The target is a PPOX class F420-dependent oxidoreductase from Nitrososphaerota.

Target sequence: MVMDSDSLAILEKYKYINLETYKKNGQAVQTPVWFMISDNTILVQTMNTTGKIKRIRNNQKIRIMPCGIRGEPKGEWIEGTAKLADDAKIQEIARLRVKKYGFKAKMLGMFMKKENLAGIIIQI

Starting minibinder: GLEELIEELEKVARERKKIPDKAARKILKRIVKASGKLLEEEDTKETRKFFEFALDVYNNVRA

Computed backbone of the complex, before any changes:
Amino acid sequence: MVMDSDSLAILEKYKYINLETYKKNGQAVQTPVWFMISDNTILVQTMNTTGKIKRIRNNQKIRIMPCGIRGEPKGEWIEGTAKLADDAKIQEIARLRVKKYGFKAKMLGMFMKKENLAGIIIQI
Amino acid sequence: GLEELIEELEKVARERKKIPDKAARKILKRIVKASGKLLEEEDTKETRKFFEFALDVYNNVRA
Repeated sequence: MVMDSDSLAILEKYKYINLETYKKNGQAVQTPVWFMISDNTILVQTMNTTGKIKRIRNNQKIRIMPCGIRGEPKGEWIEGTAKLADDAKIQEIARLRVKKYGFKAKMLGMFMKKENLAGIIIQI
Repeated sequence: GLEELIEELEKVARERKKIPDKAARKILKRIVKASGKLLEEEDTKETRKFFEFALDVYNNVRA
């Protein structure tokens, strides 16, 4: 099995991915998210109170697709797995988010409670 | 209009620690919906930028 580094390089050009996670009954839920790429993984900051965290705990299978801000498809679905970041990784994700998105990441941070921050690590 | 929606979003930011996550998501969803309708009625650069920022915020905090 070969890691698809071409997919990661293509994804770096985009601002958003549509992250598809699954309910217990198999129903898909799609959410456009900011993402960062580091060490051949895709990293997402979210809040631990969101449904995507609960869904990932139950089912680590996910799909991603580059998308526009409203979820408009910009490529093909890519299958992957997701796991939750520990505290040290959450801090790294926060730094990488500021690196990629700049001042907007700081502005969006005003809407996210520090104590509720979570991270998602995606392998494709 | 747009100015009222801007004030509502700024209030959420100022008071974010006092607002439970579920309540914040509900308020943000309403702001996104209202700004989307406003964008359909008057597609200006200011309205578009506000809608996209509000949507960015909402997508980062929603389920």

Every structure and every effect on binding here is a computational prediction, with nothing measured.

The first candidate changed D to M at binder position 56, and was predicted to leave affinity about as it was. D56, in the third helix, had hydrogen bonded to the target's Y16 and W34. Methionine gave up those bonds but still lay against both rings and also reached I69, so nonpolar contact may have made up the difference. The starting design remained the running best.

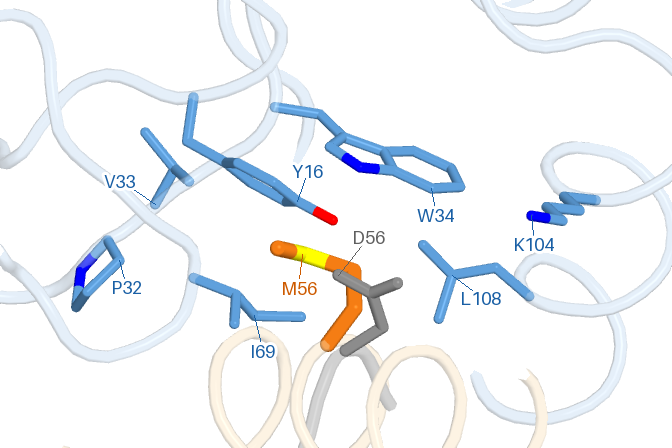
D to M at position 56 near target Y16, W34 and I69, with the old side chain gray, the new one orange and target residues blue. These views use one predicted model apiece and draw its polar contacts as dashes; the text counts only contacts that most of the models share.

F to M at position 51, in the same helix, was also an affinity-neutral change in the model. Both side chains rested against the target's R70, which suggested that this contact did not need an aromatic ring. The edit was not kept.

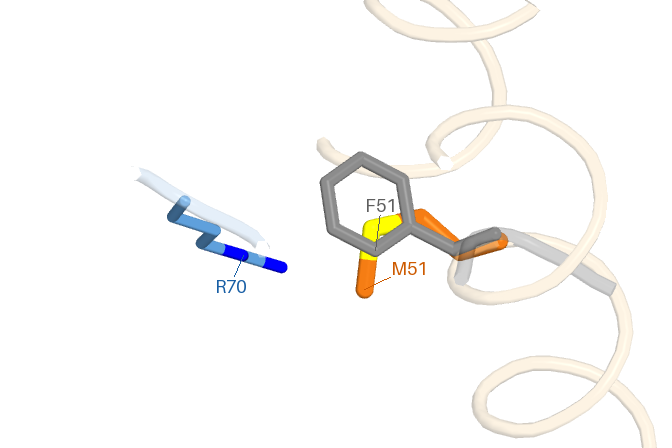
F to M at position 51, beside target R70.

With V to P at position 12 and A to G at position 13, the interface was predicted to bind far worse. Both original residues sat in the first helix against the target's F111, and the variant could not be placed reliably on the target. Proline and glycine both tend to destabilize helices, a plausible cause, though the two edits were not separated.

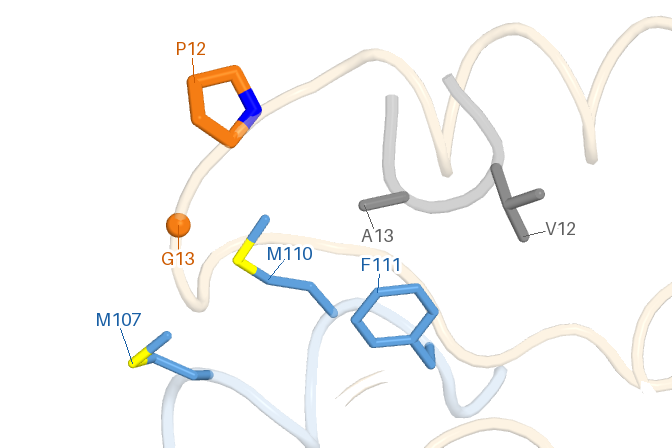
V to P at position 12 and A to G at position 13, laid onto the earlier design's pose near target M107, M110 and F111.

Pairing K to E at position 17 with R to K at position 30 improved predicted affinity. K17, in the first helix, had only grazed the target's K113, while E17 sat near the target's E115, another like charge. Position 30, in the second helix, had no consistent target contact either way. Elsewhere, binder D56 gained contact with target L108 and binder N59 with target P32, while binder D21 lost its salt bridge to K113. These contacts did not clearly explain the gain, and neither edit could be credited alone. Both were carried forward in the new running best.

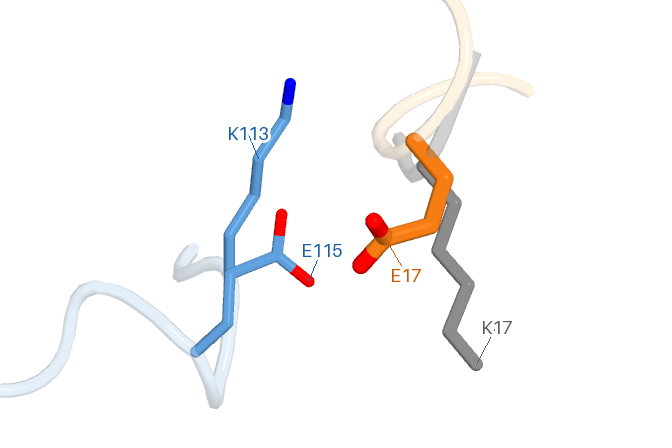
K to E at position 17, near target K113 and E115.

V to R at position 57 was a strongly affinity-reducing change in the prediction. V57, in the third helix, had nestled against the target's L108 and F111, and with arginine no dependable complex emerged. A long, charged side chain was probably a poor fit for this snug hydrophobic spot.

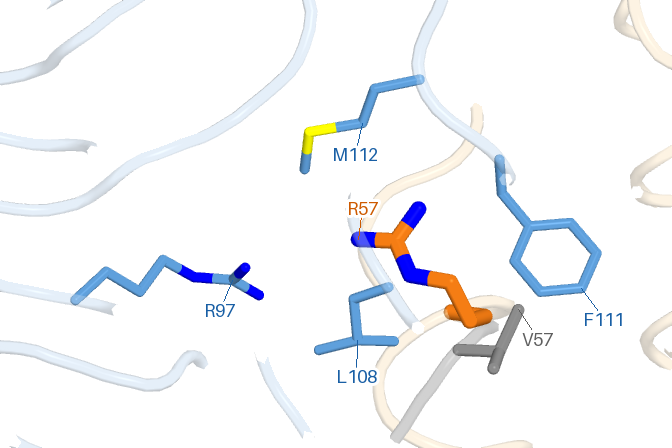
V to R at position 57, among target R97, L108, F111 and M112.

For the candidate with D to S at position 21 and A to Y at position 63, the interface was expected to bind far worse. D21, in the second helix, had touched the target's M47 and hydrogen bonded to T49, while the terminal A63 had bonded through its backbone to the target's R55. The model found no convincing arrangement for the variant. Either the shorter, uncharged serine or the bulky tyrosine could have been responsible.

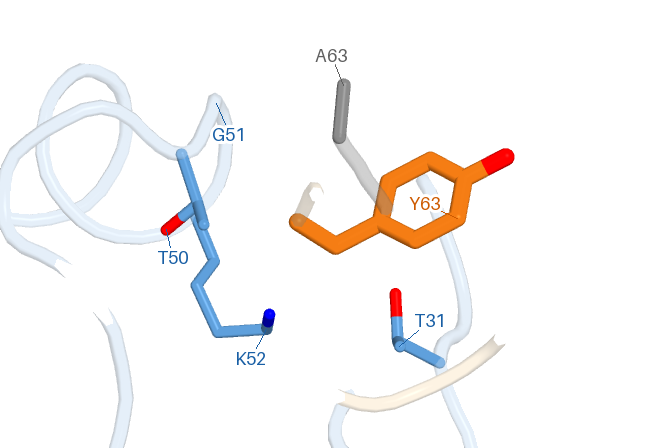
A to Y at position 63, near target T31, T50, G51 and K52.

R to N at position 16 sharply weakened predicted affinity. R16, in the first helix, had lain along the target's F111 and K113 and hydrogen bonded to the F111 backbone, despite the like charge on K113. With asparagine the binding mode became uncertain, perhaps because it was too short to provide the same reach and surface.

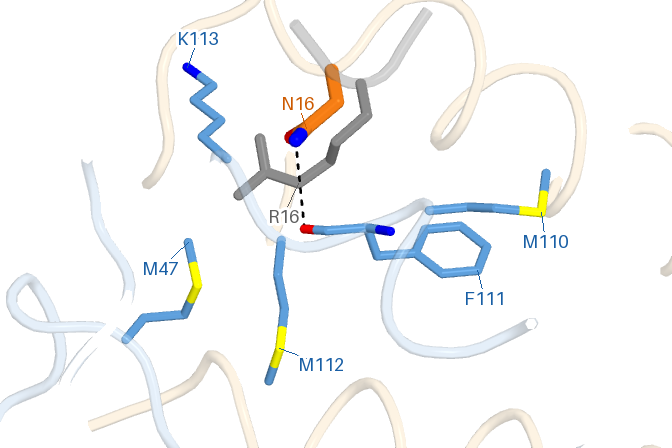
R to N at position 16, near target F111, M112 and K113.

V to Y at position 57 was computed to be a heavily affinity-reducing change. The valine's fit against target L108 and F111 gave way to a complex that could not be modelled with confidence. Since both arginine and uncharged tyrosine fared badly here, limited room was the likeliest shared reason.

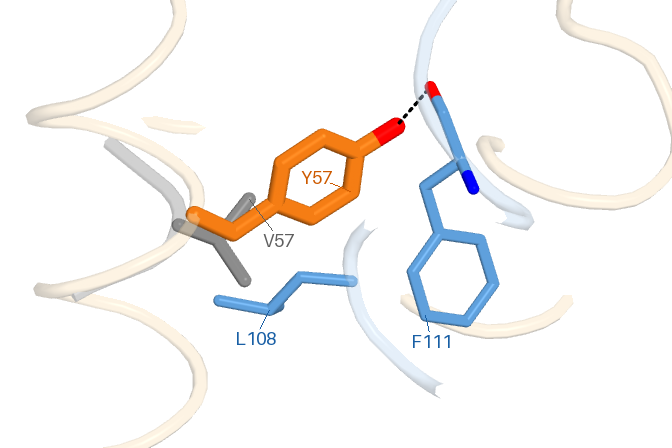
V to Y at position 57, beside target L108 and F111.

With R to Y at position 16, the interface was predicted to bind worse. Tyrosine kept the hydrogen bond to the target's F111 backbone, still touched F111 and K113, and added M112. Binder D21 even regained its salt bridge to K113. The contacts therefore did not explain the loss, although a rigid ring may have suited this stretch less well than a long, flexible side chain.

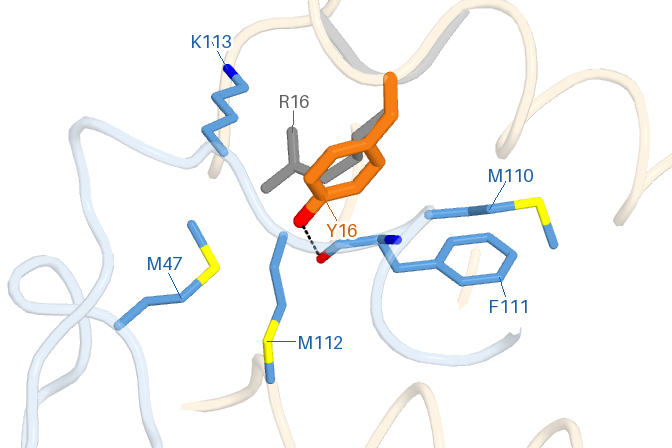
R to Y at position 16, near target F111, M112 and K113.

Combining R to K at position 25 with T to I at position 47 weakened modelled affinity. R25, in the second helix, had hydrogen bonded to the target's T49, including its backbone, whereas lysine merely brushed T49 and T50. Position 47, in the third helix, stayed off the interface. Binder N60 gained contact with target L108, but binder L28, D56 and N59 lost theirs with F111, L108 and P32, respectively. Losing arginine's hydrogen bonds may have mattered, but that edit was not tested alone.

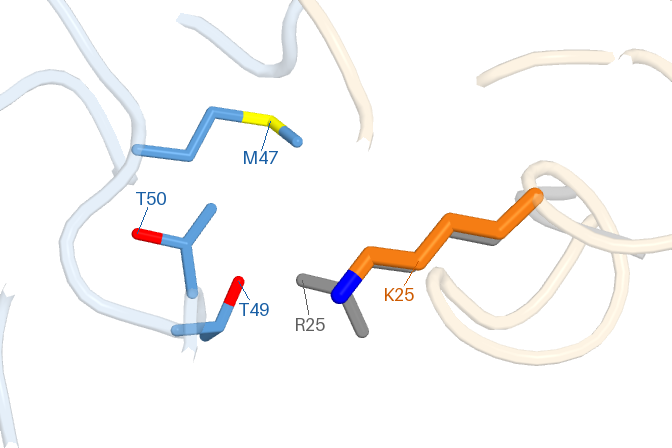
R to K at position 25, near target M47, T49 and T50.

F to I at position 53 together with V to Y at position 57 was a severely affinity-reducing combination in the model. F53, in the third helix, had covered the target's M107, L108 and F111, next to V57. The variant had no trustworthy placement. Tyrosine at 57 had already done this by itself, so the result said little about isoleucine at 53.

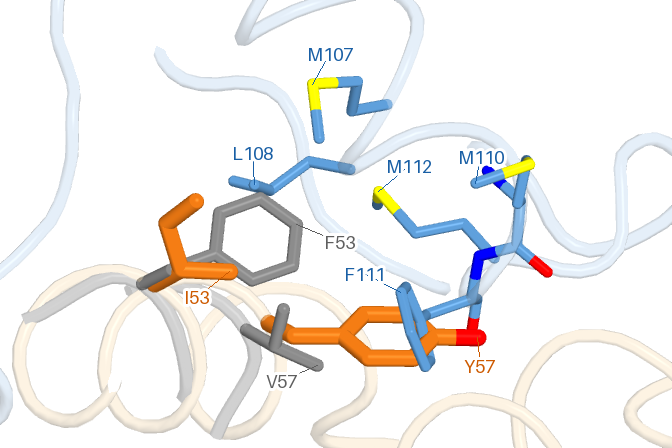
F to I at position 53 and V to Y at position 57, laid onto the earlier design's pose near target M107, L108 and F111.

For N to Y at position 59, the interface was predicted to bind far worse. N59, in the third helix, had touched the target's P32 and hydrogen bonded to the I69 backbone. The model could not settle on a complex with tyrosine, which was probably too large for a space that suited a compact polar residue.

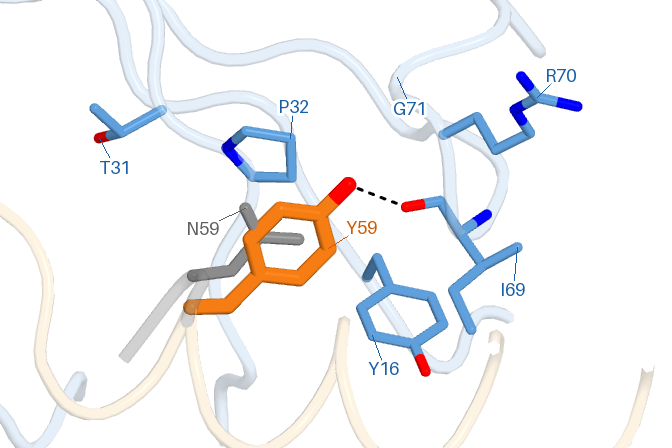
N to Y at position 59, near target T31, P32, I69 and R70.

D to Y at position 56 greatly weakened computed affinity. The aspartate had hydrogen bonded to target Y16 and W34 and touched L108, while the tyrosine variant gave no reliable structure for the complex. Methionine had been tolerated without those bonds, so the ring's bulk and rigidity seemed a better explanation than the loss of polar contacts.

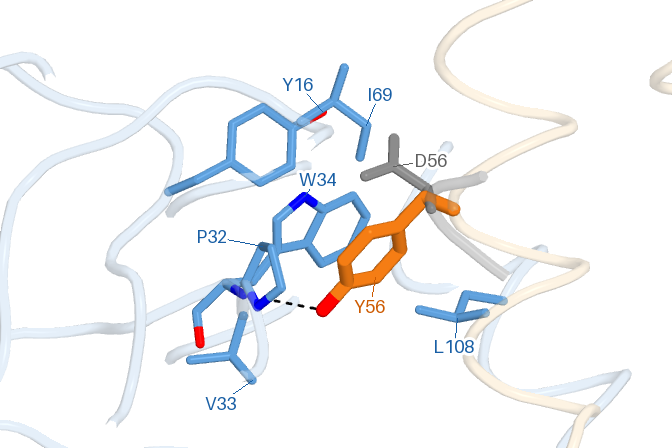
D to Y at position 56, among target Y16, W34, I69 and L108.

R to F at position 62 was predicted to be a strongly affinity-enhancing change. R62, at the end of the third helix, had touched the target's T31 and made a backbone hydrogen bond to K52. Phenylalanine met the target's F111 instead, while binder N59 took over the T31 and K52 contacts and binder D21 recovered its salt bridge to K113. Binder R25 lost its bonds to T49, and binder L28 lost contact with F111. Adding a ring to the hydrophobic cluster around F111 plausibly helped, as might removing a positive charge near K52. This candidate became the running best.

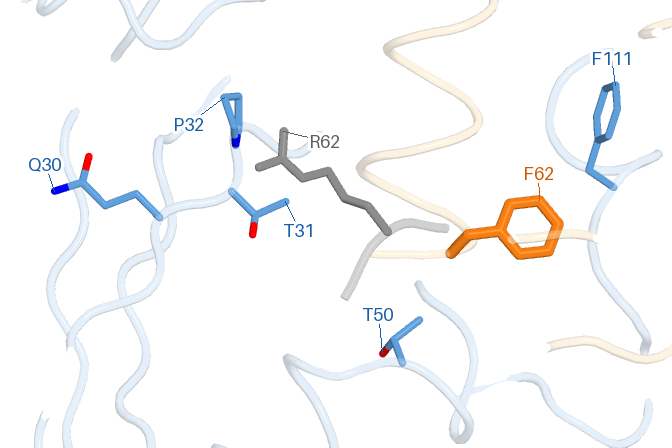
R to F at position 62, with target T31, P32, T50 and F111.

With A to L at position 63, the modelled interface bound about the same. Leucine kept the terminal residue's backbone hydrogen bond to target G51, added one to K52 and touched T31. However, binder V57 lost contact with L108 and binder F62 with F111, so gains and losses may have cancelled. The edit was not carried forward.

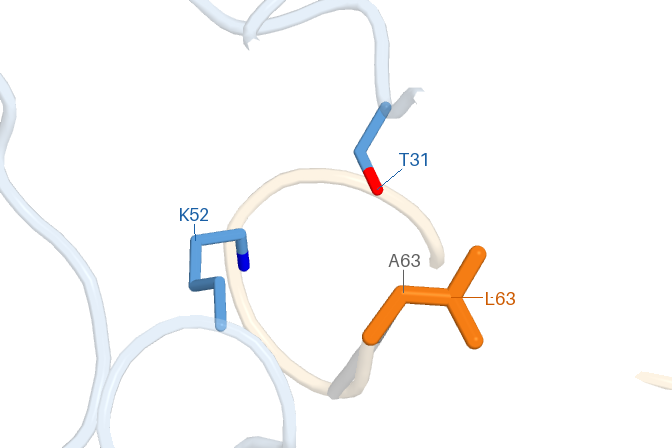
A to L at position 63, near target T31 and K52.

A to P at position 13 plus T to I at position 47 left predicted affinity essentially unchanged. Proline touched the target's M110 and F111 just as alanine had, and position 47 again stayed clear of the target. Binder L28 regained F111, while binder D21 lost its salt bridge. Proline was apparently tolerable at 13 in this setting, despite its usual cost to a helix, but neither edit was kept.

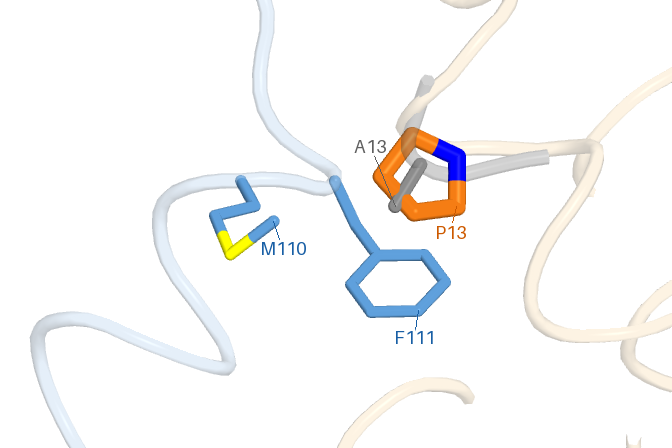
A to P at position 13, beside target M110 and F111.

R to K at position 16 with F to Q at position 53 was computed to be an affinity-neutral pair. Lysine hydrogen bonded to the target backbone at M110 and M112 instead of F111, while still touching F111. Glutamine retained only M107 from the patch that F53 had covered. Lysine's new bonds might have offset the lost hydrophobic contact, or both edits might have been mild. The running best stayed as it was.

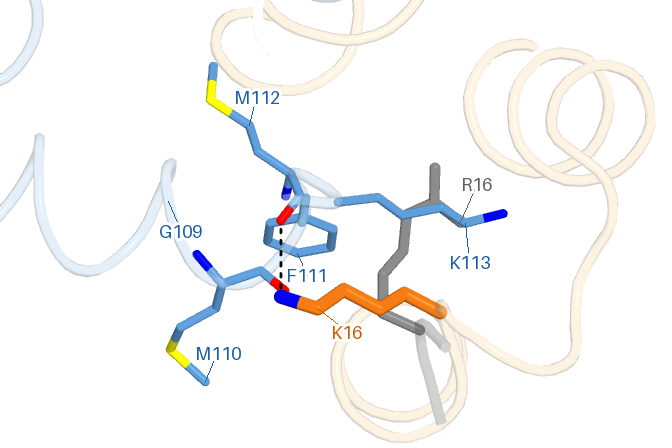
R to K at position 16, along target M110, F111, M112 and K113.

When R to Y at position 16 was tried with F62 in place, the interface was again predicted to bind worse. Tyrosine lay against target F111, M112 and K113, with its hydrogen bond going to the M112 backbone. Binder N59 gained a bond to the P32 backbone, but binder D21 lost its bond to T49. The repeat supported the idea that position 16 preferred a long, flexible, basic residue.

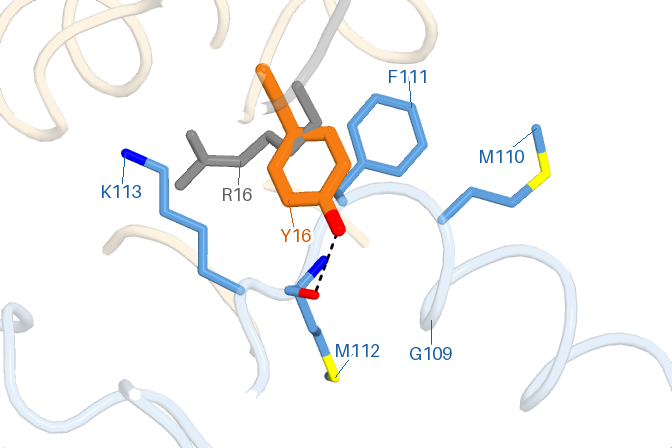
R to Y at position 16, along target M110, F111, M112 and K113.

A to K at position 13 left expected affinity about where it was. Lysine touched the same target residues as alanine, M110 and F111, so the position probably had room for a longer side chain but gained nothing from it. This edit was not kept either.

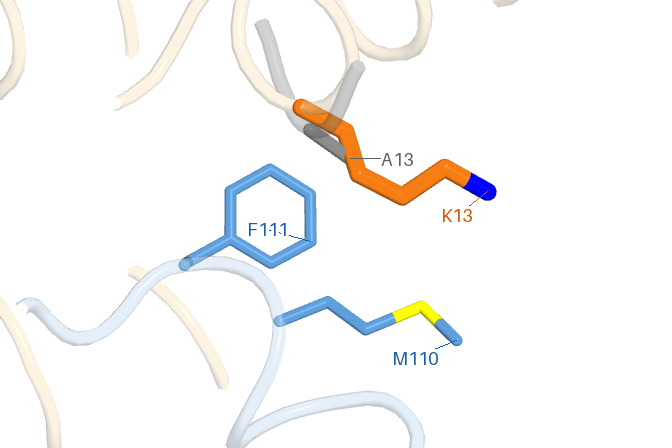
A to K at position 13, beside target M110 and F111.

The best design overall carried K to E at position 17, R to K at position 30 and R to F at position 62. It was predicted to bind far better than the start, with a confidently modelled interface.

Final sequence: GLEELIEELEKVAREREKIPDKAARKILKKIVKASGKLLEEEDTKETRKFFEFALDVYNNVFA

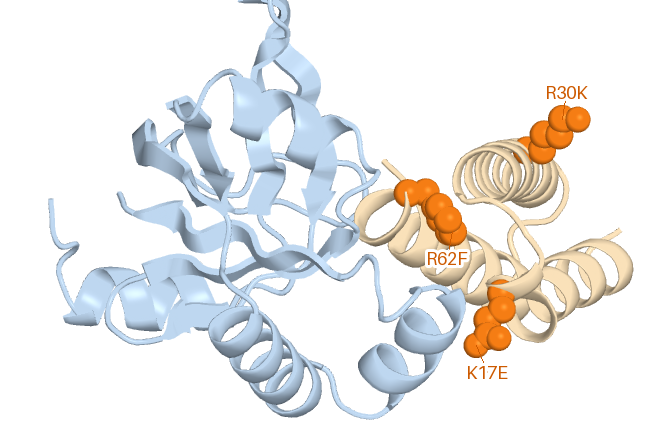
The whole final complex, with the target pale blue, the binder pale orange and the side chains that differ from the start as orange spheres.

Taken together, the predictions favored a binder that surrounded the target's F111 and neighboring L108 with hydrophobic side chains. Binder L9, V12, A13, F53, V57, V61 and F62 formed that surface, with phenylalanine at 62 the clearest single gain and a small nonpolar residue preferred at 57. Around it, they favored a long basic residue at 16 to hydrogen bond to the target backbone, aspartate or methionine at 56 against Y16 and W34, and compact asparagine at 59 near T31 and P32. Binder D21 bonded to target T49, N116 and K113, and binder N60 to W34 and T46, though neither was changed alone. Positions 13, 51 and 63 allowed some variation, as did 53 when glutamine came with lysine at 16. The predictions argued against tyrosine at 16, 56, 57 or 59, asparagine at 16, arginine at 57, and proline followed by glycine at 12 and 13.